The target is a DUF4148 domain-containing protein from Bacteroidota.

Target sequence: MALFAFVAVVGLYHAQAQVATPGVDQREALQRERIRSGAASGELTRRETAQARHDQRNIRRTERRAKADGEVTRRERAQIEHKQNRASRQLRRNKHDAQVRPGA

Starting nanobody, numbered sequentially along its chain: EVQLVESGGGLVQPGGSLRLSCTTSTSTFSKYGMGWYRQAPGKQRELVASITPGGSTYYADSMKGRFTISRDNARNTVFLEMNNLTTEDTAVYYCNAIRYNRYGDLDEYWGQGTQVTVSS

Modelled complex:
């Protein structure tokens, strides 16, 4: 909501204050698809799916807060990317296929 | 190693159209999420559009339905159709490919870019 309204209202006037998070949105879309696929195939339980979706919402909230300050710092971007990486590794561990663990 | 080659850039007048292509060297193209980014001089690189392995698309708000991303898995190619171009669309356009590997880490590959110049 706030990010959308900020972009819509500011698109002509404050576009330069809205710092891009390149790669974050693309990674979010990919991760949503992985969660959907895992739930549909049964590789994720209902609980694991719910947790993964909560983690995605938390990441989106973190991104919105960082953008609402008018500038996403290198540190804030790194925090968002770290949360995305952790969520991906947890998602991999929860799936029931041959790719769950290296060398395991 | 995934190599990406962009093509289709060039000079176009305002209101014009271009179609960008990005061909990949990998036989596993269908497993990658693909994206188009752009970077104008003095600006940060920004996501223009992306498409997941399953075909879900995302567009930056500033594109406002002027751009369309698509993929052809048989030809290992992703496309960006750009319509109603303005001078603000002048930038180097980059293709990327991303996937989460078997360790859960992100693999990310970038092309070298193709210049799009919109000038009257």
């Amino acid at each position: 909501m706030a990010l959308f309204a900020f972009v819509a209202v500011v698109g002509l006037y404050h576009a330069q204050a809205q710092v891009a998070t390149p790669g974050v949105d693309q990674r979010e879309a990919l991760q949503r698809e992985r969660i959907r696929s895992g739930a549909a195939s049964g590789e994720l339980t209902r609980r694991e799916t719910a947790q993964a979706r909560h983690d995605q919402r938390n990441i989106r909230r973190t991104e919105r807060r960082a953008k609402a300050d008018g500038e996403v710092t290198r540190r804030e971007r790194a925090q968002i990317e770290h949360k995305q990486n952790r969520a991906s590794r947890q998602l991999r561990r929860n799936k029931h296929d041959a790719q769950v663990r290296p060398g395991a | 190693e995934v190599q990406l080659v962009e093509s289709g850039g060039g000079l176009v007048q305002p209101g014009g159209s271009l179609r960008l292509s990005c061909t990949t060297s990998t036989s596993t193209f269908s497993k990658y999420g693909m994206g188009w980014y752009r970077q104008a001089p003095g600006k940060q690189r920004e996501l223009v559009a992306s498409i997941t392995p399953g075909g879900s698309t995302y567009y930056a708000d500033s594109m406002k339905g002027r751009f369309t991303i698509s993929r052809d898995n048989a030809r290992n190619t992703v496309f960006l159709e750009m319509n109603n171009l303005t001078t603000e669309d002048t930038a180097v356009y980059y293709c990327n490919a991303i996937r989460y590997n078997r360790y859960g880490d992100l693999d990310e590959y970038w092309g070298q870019g193709t210049q799009v110049t919109v000038s009257s």

All structures and binding outcomes here are computed predictions, not measurements.

Do R102D, D105E and E108N, all in the binder's CDR3, weaken or strengthen predicted binding?

Result: Neither; it holds steady. Asp102 gives up a backbone hydrogen bond to target Arg92, and Glu105 loses the salt bridge to target Arg89. Asn108 reaches target Ala20 and Pro22, where glutamate had no lasting contact, so gains may offset losses. The starting design remains the reference, the best so far, on which each mutant is built.

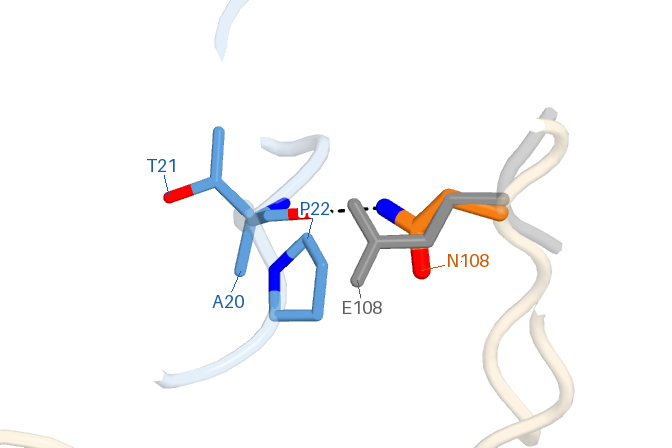
E108N beside target Ala20, Thr21 and Pro22, with the old side chain gray, the new one orange and target residues blue. Each close-up shows one of several predicted models, with close polar atoms joined by dashes; only those that persist from model to model count as bonds in the text.

What is the predicted effect of S56R in CDR2 and I98L in CDR3?

Result: Neutral. Arg56 packs against target Arg36, which serine only grazed, but brings like charges together. Leu98 keeps isoleucine's contacts with target Gln26 and Leu30 while losing Arg27. Neither substitution is kept.

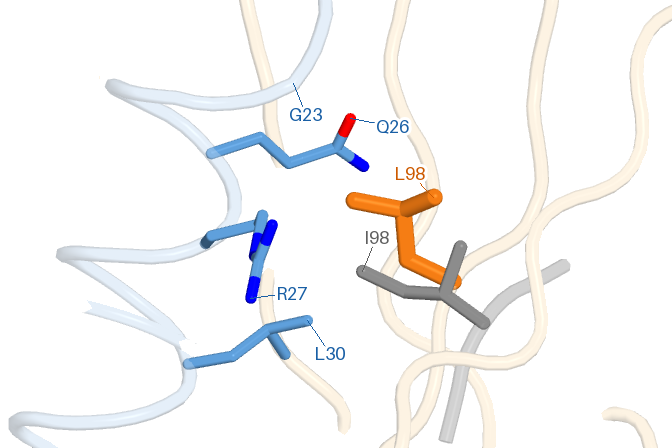
I98L with target Gly23, Gln26, Arg27 and Leu30.

Do G33A in CDR1 and E108F in CDR3 affect modelled binding?

Result: They seem to; it improves. Ala33 sets a methyl against target Leu30, which glycine did not reach. Phe108 replaces an unengaged charge with a ring lying on target Ala20, Thr21 and Pro22. Both plausibly bury nonpolar surface, though their shares cannot be separated. This mutant becomes the reference.

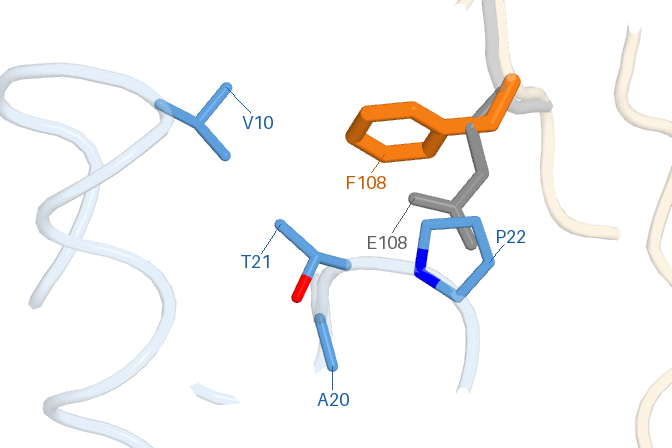
E108F near target Ala20, Thr21 and Pro22, with the old binder laid onto the new pose.

Do Y100F, G104S and F108E in CDR3 give better predicted affinity than the reference has?

Result: No, poorer affinity. Phe100 preserves tyrosine's packing on target Leu30, Arg34 and Ser88. Ser104 trades glycine's backbone hydrogen bond to Ser88 for contact with target Arg92, and Glu108 abandons the Ala20 to Pro22 stretch. Losing the ring at 108 is a likely cost, but Ser104 may contribute.

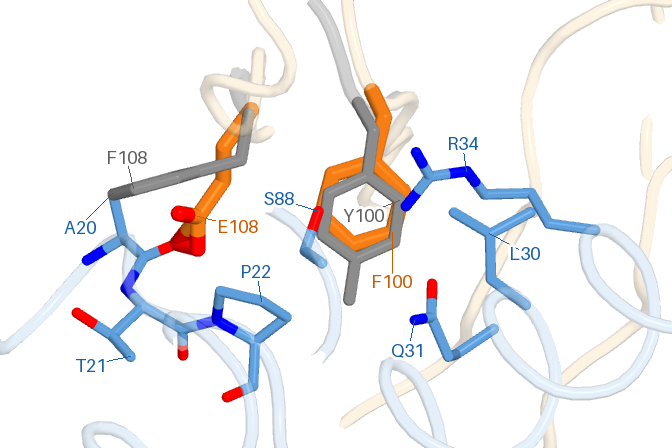
Y100F and F108E with target Ala20, Thr21, Pro22, Leu30, Arg34 and Ser88.

Are G54A in CDR2 and Y103N in CDR3 expected to weaken or strengthen binding?

Result: Neither. Ala54 retains the backbone hydrogen bond to target Glu33 and adds some packing there. Binder residue 103 only brushes target Arg89 and Arg92, whether it is tyrosine or asparagine. The reference is unchanged.

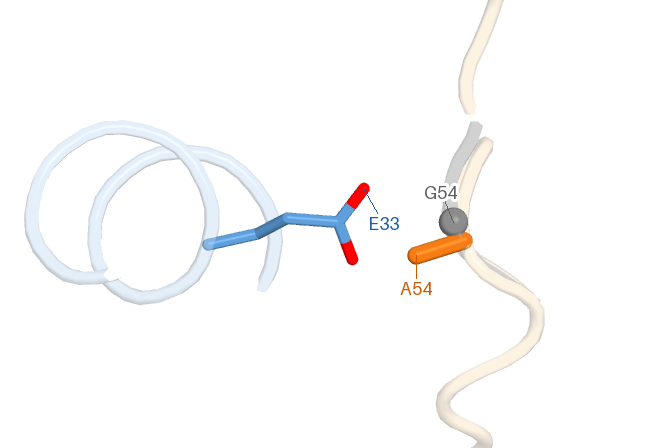
G54A next to target Glu33.

How do Y58P in CDR2, with N96Q and G104S in CDR3, bear on predicted binding?

Result: Very negatively. Proline cannot supply Tyr58's hydrogen bond to target Asp25 and rests on Ala29 instead; it may also strain the strand. Gln96 still bonds to target Gln26, and Ser104 gains a hydrogen bond to target Arg34, while binder Ala33 slips off Leu30. Pro58 is a natural suspect, though it is not tested alone.

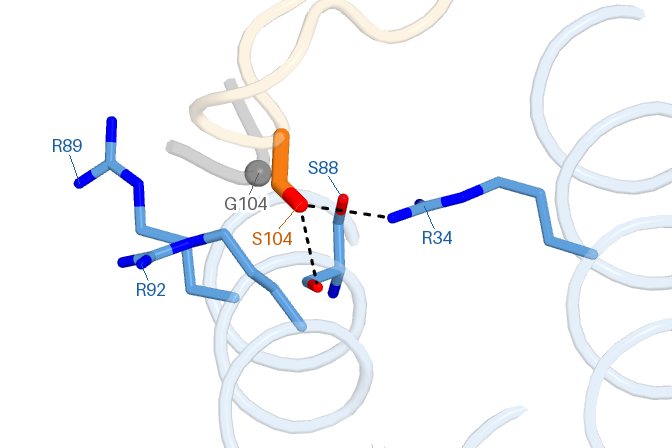
G104S among target Arg34, Ser88, Arg89 and Arg92.

Does computed binding respond to S50T in CDR2 and Y100W in CDR3?

Result: It doesn't appear to. Thr50 adds a hydrogen bond to target Gln26. Trp100 keeps tyrosine's packing, extends to target Gln84 and bonds to Gln31. The larger ring seems to fit, but the extra contacts bring no clear gain, and neither substitution is kept.

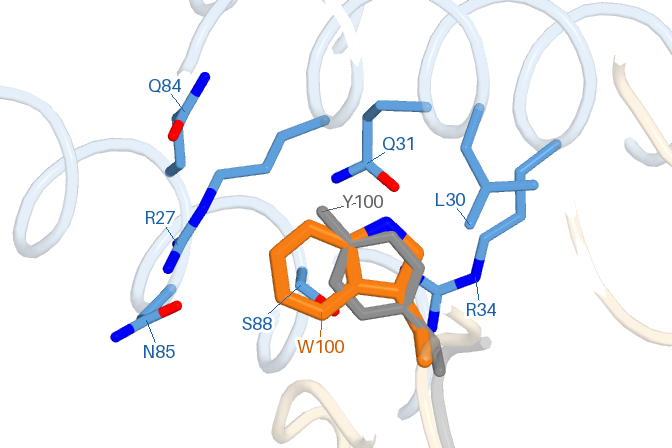
Y100W with target Leu30, Gln31, Arg34, Gln84 and Ser88.

Is affinity predicted to beat the reference with G35N in CDR1 and G104W in CDR3?

Result: No, it is far poorer. The mutant has no reliable docked structure, so its contacts are unknown. Binder Gly35 sits near target Gln26, and Gly104 is close enough to bond to Ser88 through its backbone. Either new side chain might crowd its site.

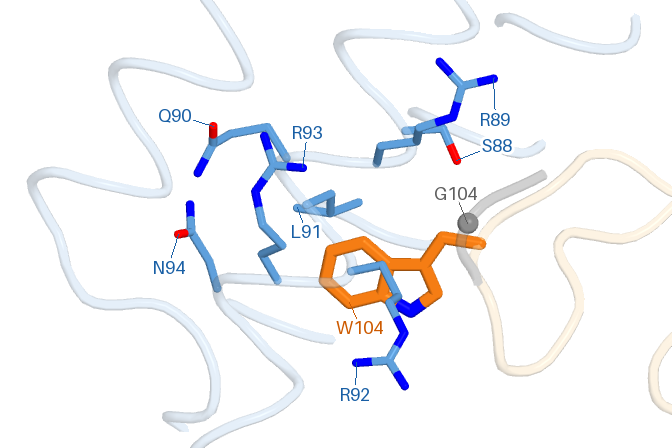
G104W beside target Ser88, Arg89 and Arg92, with the mutant laid onto the earlier design's pose.

Do T52H in CDR2, with Y103E and G104N in CDR3, weaken or strengthen modelled binding?

Result: They weaken it greatly. His52 loses threonine's hydrogen bond to target Glu33 and packs on Leu30, from which binder Ala33 and Pro53 withdraw. Glu103 makes a backbone bond to target Arg92, and Asn104 bonds to Arg34 and Ser88. Those gains may be outweighed by the bulkier histidine disturbing the fit along the target helix.

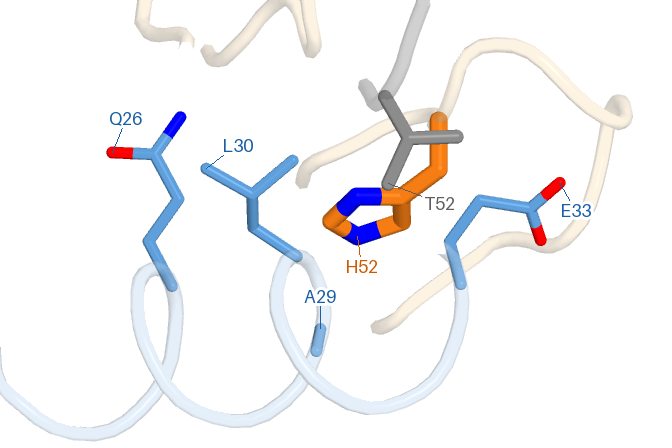
T52H with target Gln26, Ala29, Leu30 and Glu33.

What is the expected effect on binding of I98F and R102T in CDR3?

Result: Negative. Phe98 touches the same target residues as isoleucine does in the reference (Pro22, Gln26, Arg27 and Leu30), and Thr102 keeps the backbone bond to Arg92. However, binder Ala33 loses Leu30, and framework Tyr37 loses packing on Gly23 and Gln26. Perhaps the ring props its neighbours away from the target.

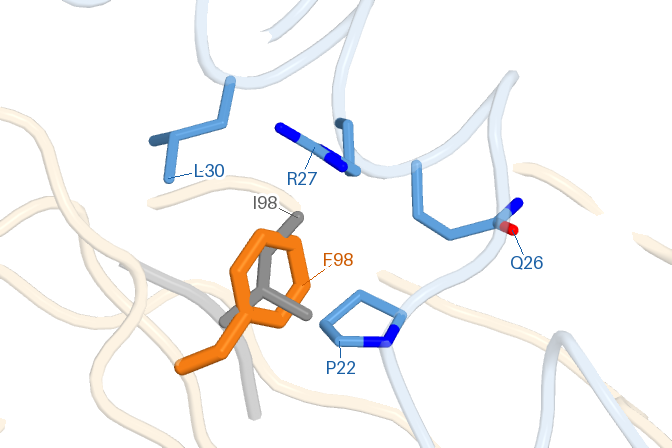
I98F against target Pro22, Gln26, Arg27 and Leu30.

Do M34F in CDR1 and I98L in CDR3 alter predicted binding?

Result: Apparently not. Binder residue 34 hardly meets target Gln26 before or after. Leu98 again lets go of Arg27 while holding Pro22, Gln26 and Leu30, suggesting that an aliphatic side chain of this size suffices. The reference stands.

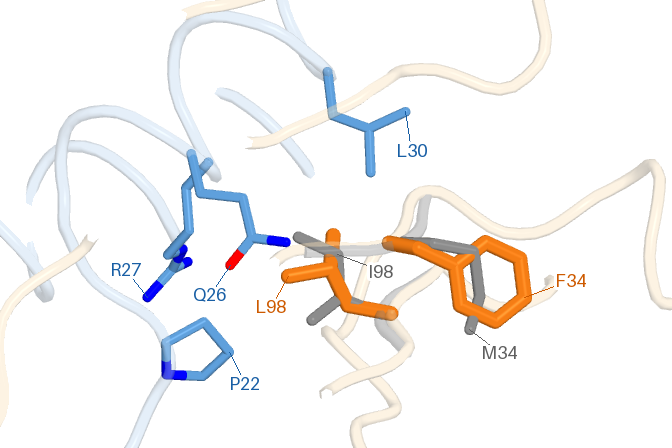
I98L and M34F with target Pro22, Gln26, Arg27 and Leu30.

Do G55D in CDR2, with I98Q and D105N in CDR3, raise computed affinity above the reference's?

Result: No, it falls sharply. Gln98 touches the same target residues as leucine did, but puts a polar amide against Pro22 and Leu30. Asn105 loses the salt bridge to target Arg89, and Asp55 places a negative charge near target Glu33, though with little contact. The polarity at 98 is a plausible cause, but the others may share the cost.

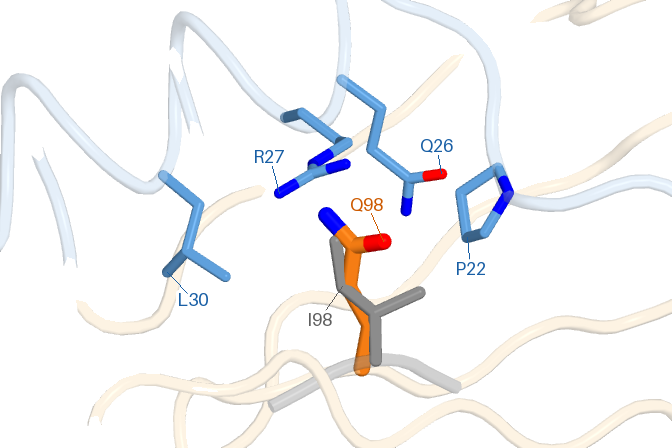
I98Q beside target Pro22, Gln26, Arg27 and Leu30.

Is binding predicted to weaken or strengthen with S50A in CDR2, plus G104I and D105N in CDR3?

Result: It weakens. Ala50 still packs on target Gln26. Ile104 contacts target Arg89 and Arg92 but forfeits the backbone bond to Ser88, and Asn105 again lacks the salt bridge. A branched hydrophobic side chain may suit this tight, arginine-rich spot poorly.

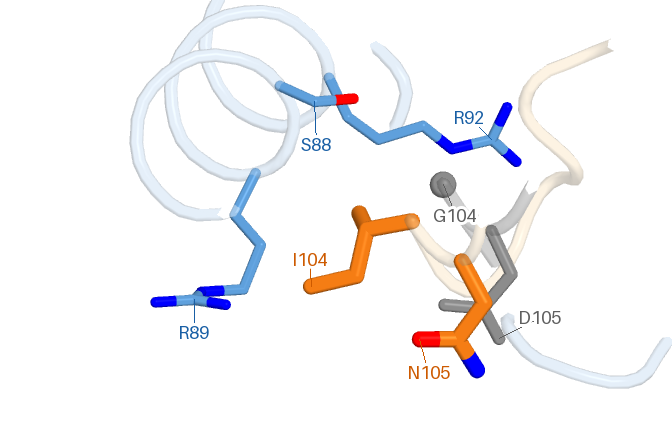
G104I and D105N with target Ser88, Arg89 and Arg92.

What effect do G54A in CDR2, with Y103N and G104A in CDR3, have on modelled binding?

Result: A positive one. G54A and Y103N were neutral together on this same reference, which points to G104A, at least in their company. Ala104 keeps the backbone bond to target Ser88 and adds packing on Ser88, Arg89 and Arg92, as though a methyl just fills the gap. Binder Tyr100 gains a hydrogen bond to target Arg27. Asp105 loses its salt bridge to Arg89, so that pairing looks dispensable. This mutant becomes the reference.

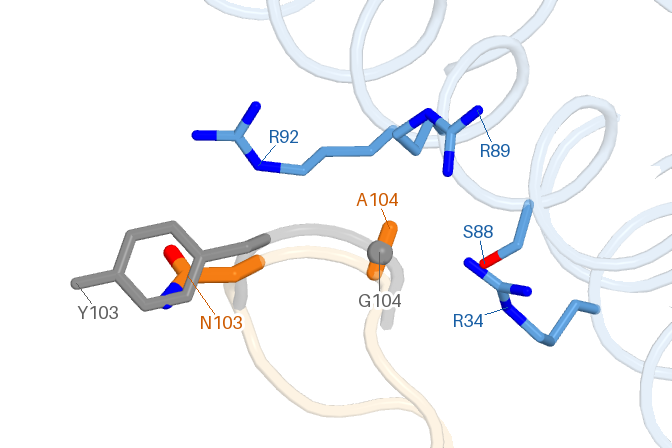
G104A and Y103N with target Arg34, Ser88, Arg89 and Arg92.

Do Y32F in CDR1, with I98L and A104D in CDR3, make a difference to predicted binding?

Result: They don't seem to. Binder residue 32 has no lasting target contact in either form, and Leu98 behaves as before. Asp104 leaves Ser88 but forms salt bridges with target Arg34 and Lys95, while binder Asp105 pairs with Arg92. These charge pairs may compensate for the hydrogen bonds lost at binder positions 100, 102 and 104. The reference is retained.

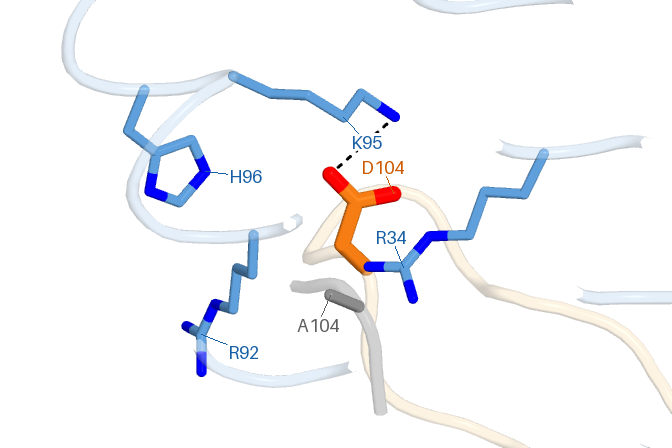
A104D with target Arg34, Arg92 and Lys95, with the old binder laid onto the new pose.

Do G35H in CDR1 and A54R in CDR2 give better expected affinity than the reference has?

Result: No, much poorer affinity. His35 presses on target Gln26, which glycine only skimmed. Arg54 keeps the backbone bond to target Glu33 but brings its positive charge close to Arg36. The binder shifts, with Ala33 leaving target Leu30 and Tyr37 leaving Gly23. Crowding at 35 would fit the earlier drop with Asn35, though repulsion may also matter.

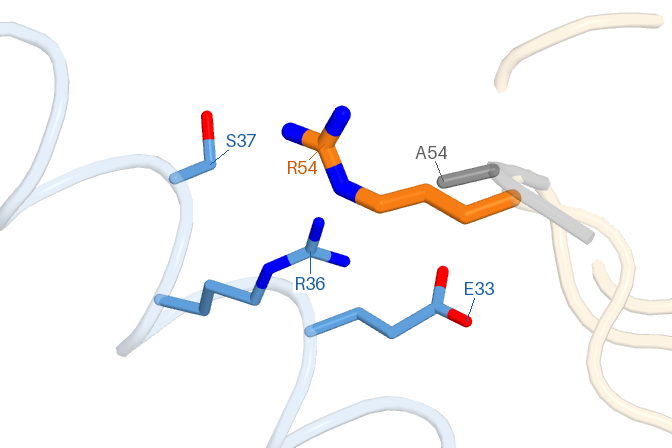
A54R near target Glu33, Arg36 and Ser37.

Do T52A in CDR2, with I98Y and Y100N in CDR3, weaken or strengthen computed binding?

Result: They weaken it severely. No dependable binding geometry emerges, so only the old contacts offer clues. Ala52 lacks the hydroxyl for target Glu33, Tyr98 puts a ring where phenylalanine accompanied a decline, and Asn100 removes the aromatic surface spanning target Leu30, Arg34 and Ser88.

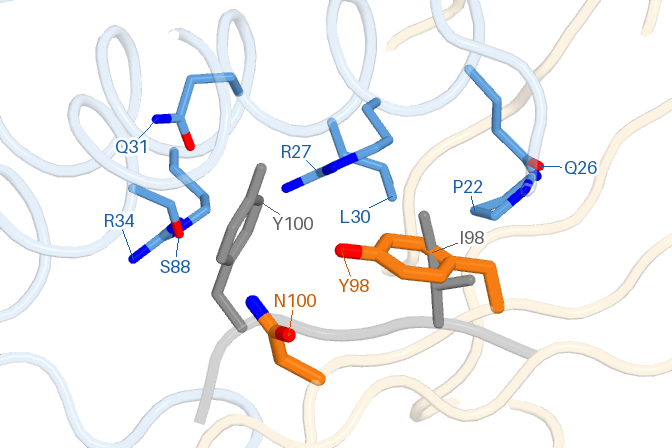
Y100N and I98Y with target Pro22, Gln26, Arg27, Leu30, Arg34 and Ser88.

The best design overall carries G33A, G54A, Y103N, G104A and E108F. It is predicted to bind better than the starting nanobody, with moderate confidence in the modelled interface.

Final sequence: EVQLVESGGGLVQPGGSLRLSCTTSTSTFSKYAMGWYRQAPGKQRELVASITPAGSTYYADSMKGRFTISRDNARNTVFLEMNNLTTEDTAVYYCNAIRYNRNADLDFYWGQGTQVTVSS

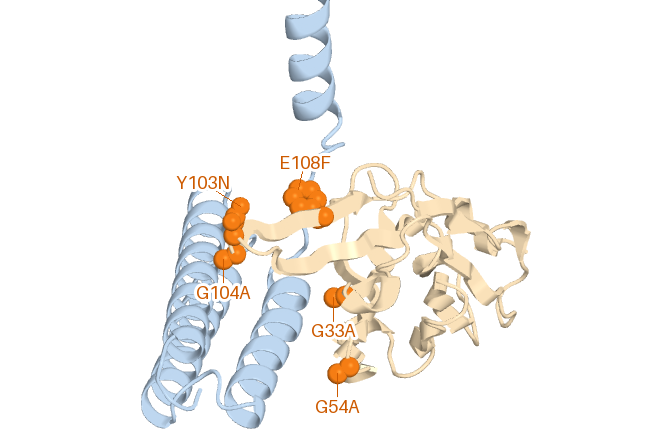
The final complex, with the target pale blue, the binder pale orange and side chains that differ from the start as orange spheres.

The predictions favor a binder that fits closely along the target helix from Asp25 to Arg34. Binder Tyr58 hydrogen-bonds to Asp25, Tyr37 and Asn96 to Gln26, and Thr52 to Glu33. Around target Leu30, they favor nonpolar contact from Ala33, Pro53, isoleucine or leucine at 98, and an aromatic ring at 100. Phe108 covers the target loop around Pro22. At 104, alanine does best against target Ser88, Arg89 and Arg92, while aspartate appears tolerated among the nearby positive charges.

The predictions disfavor enlarging Gly35, replacing Thr52 or Tyr58, aromatic or polar residues at 98, and bulky hydrophobic residues at 104, although each of these is seen only alongside other substitutions. Arginine near target Arg36 shows no benefit. Added hydrogen bonds and salt bridges do not reliably help; the predicted gains come with nonpolar packing that leaves the central contacts in place.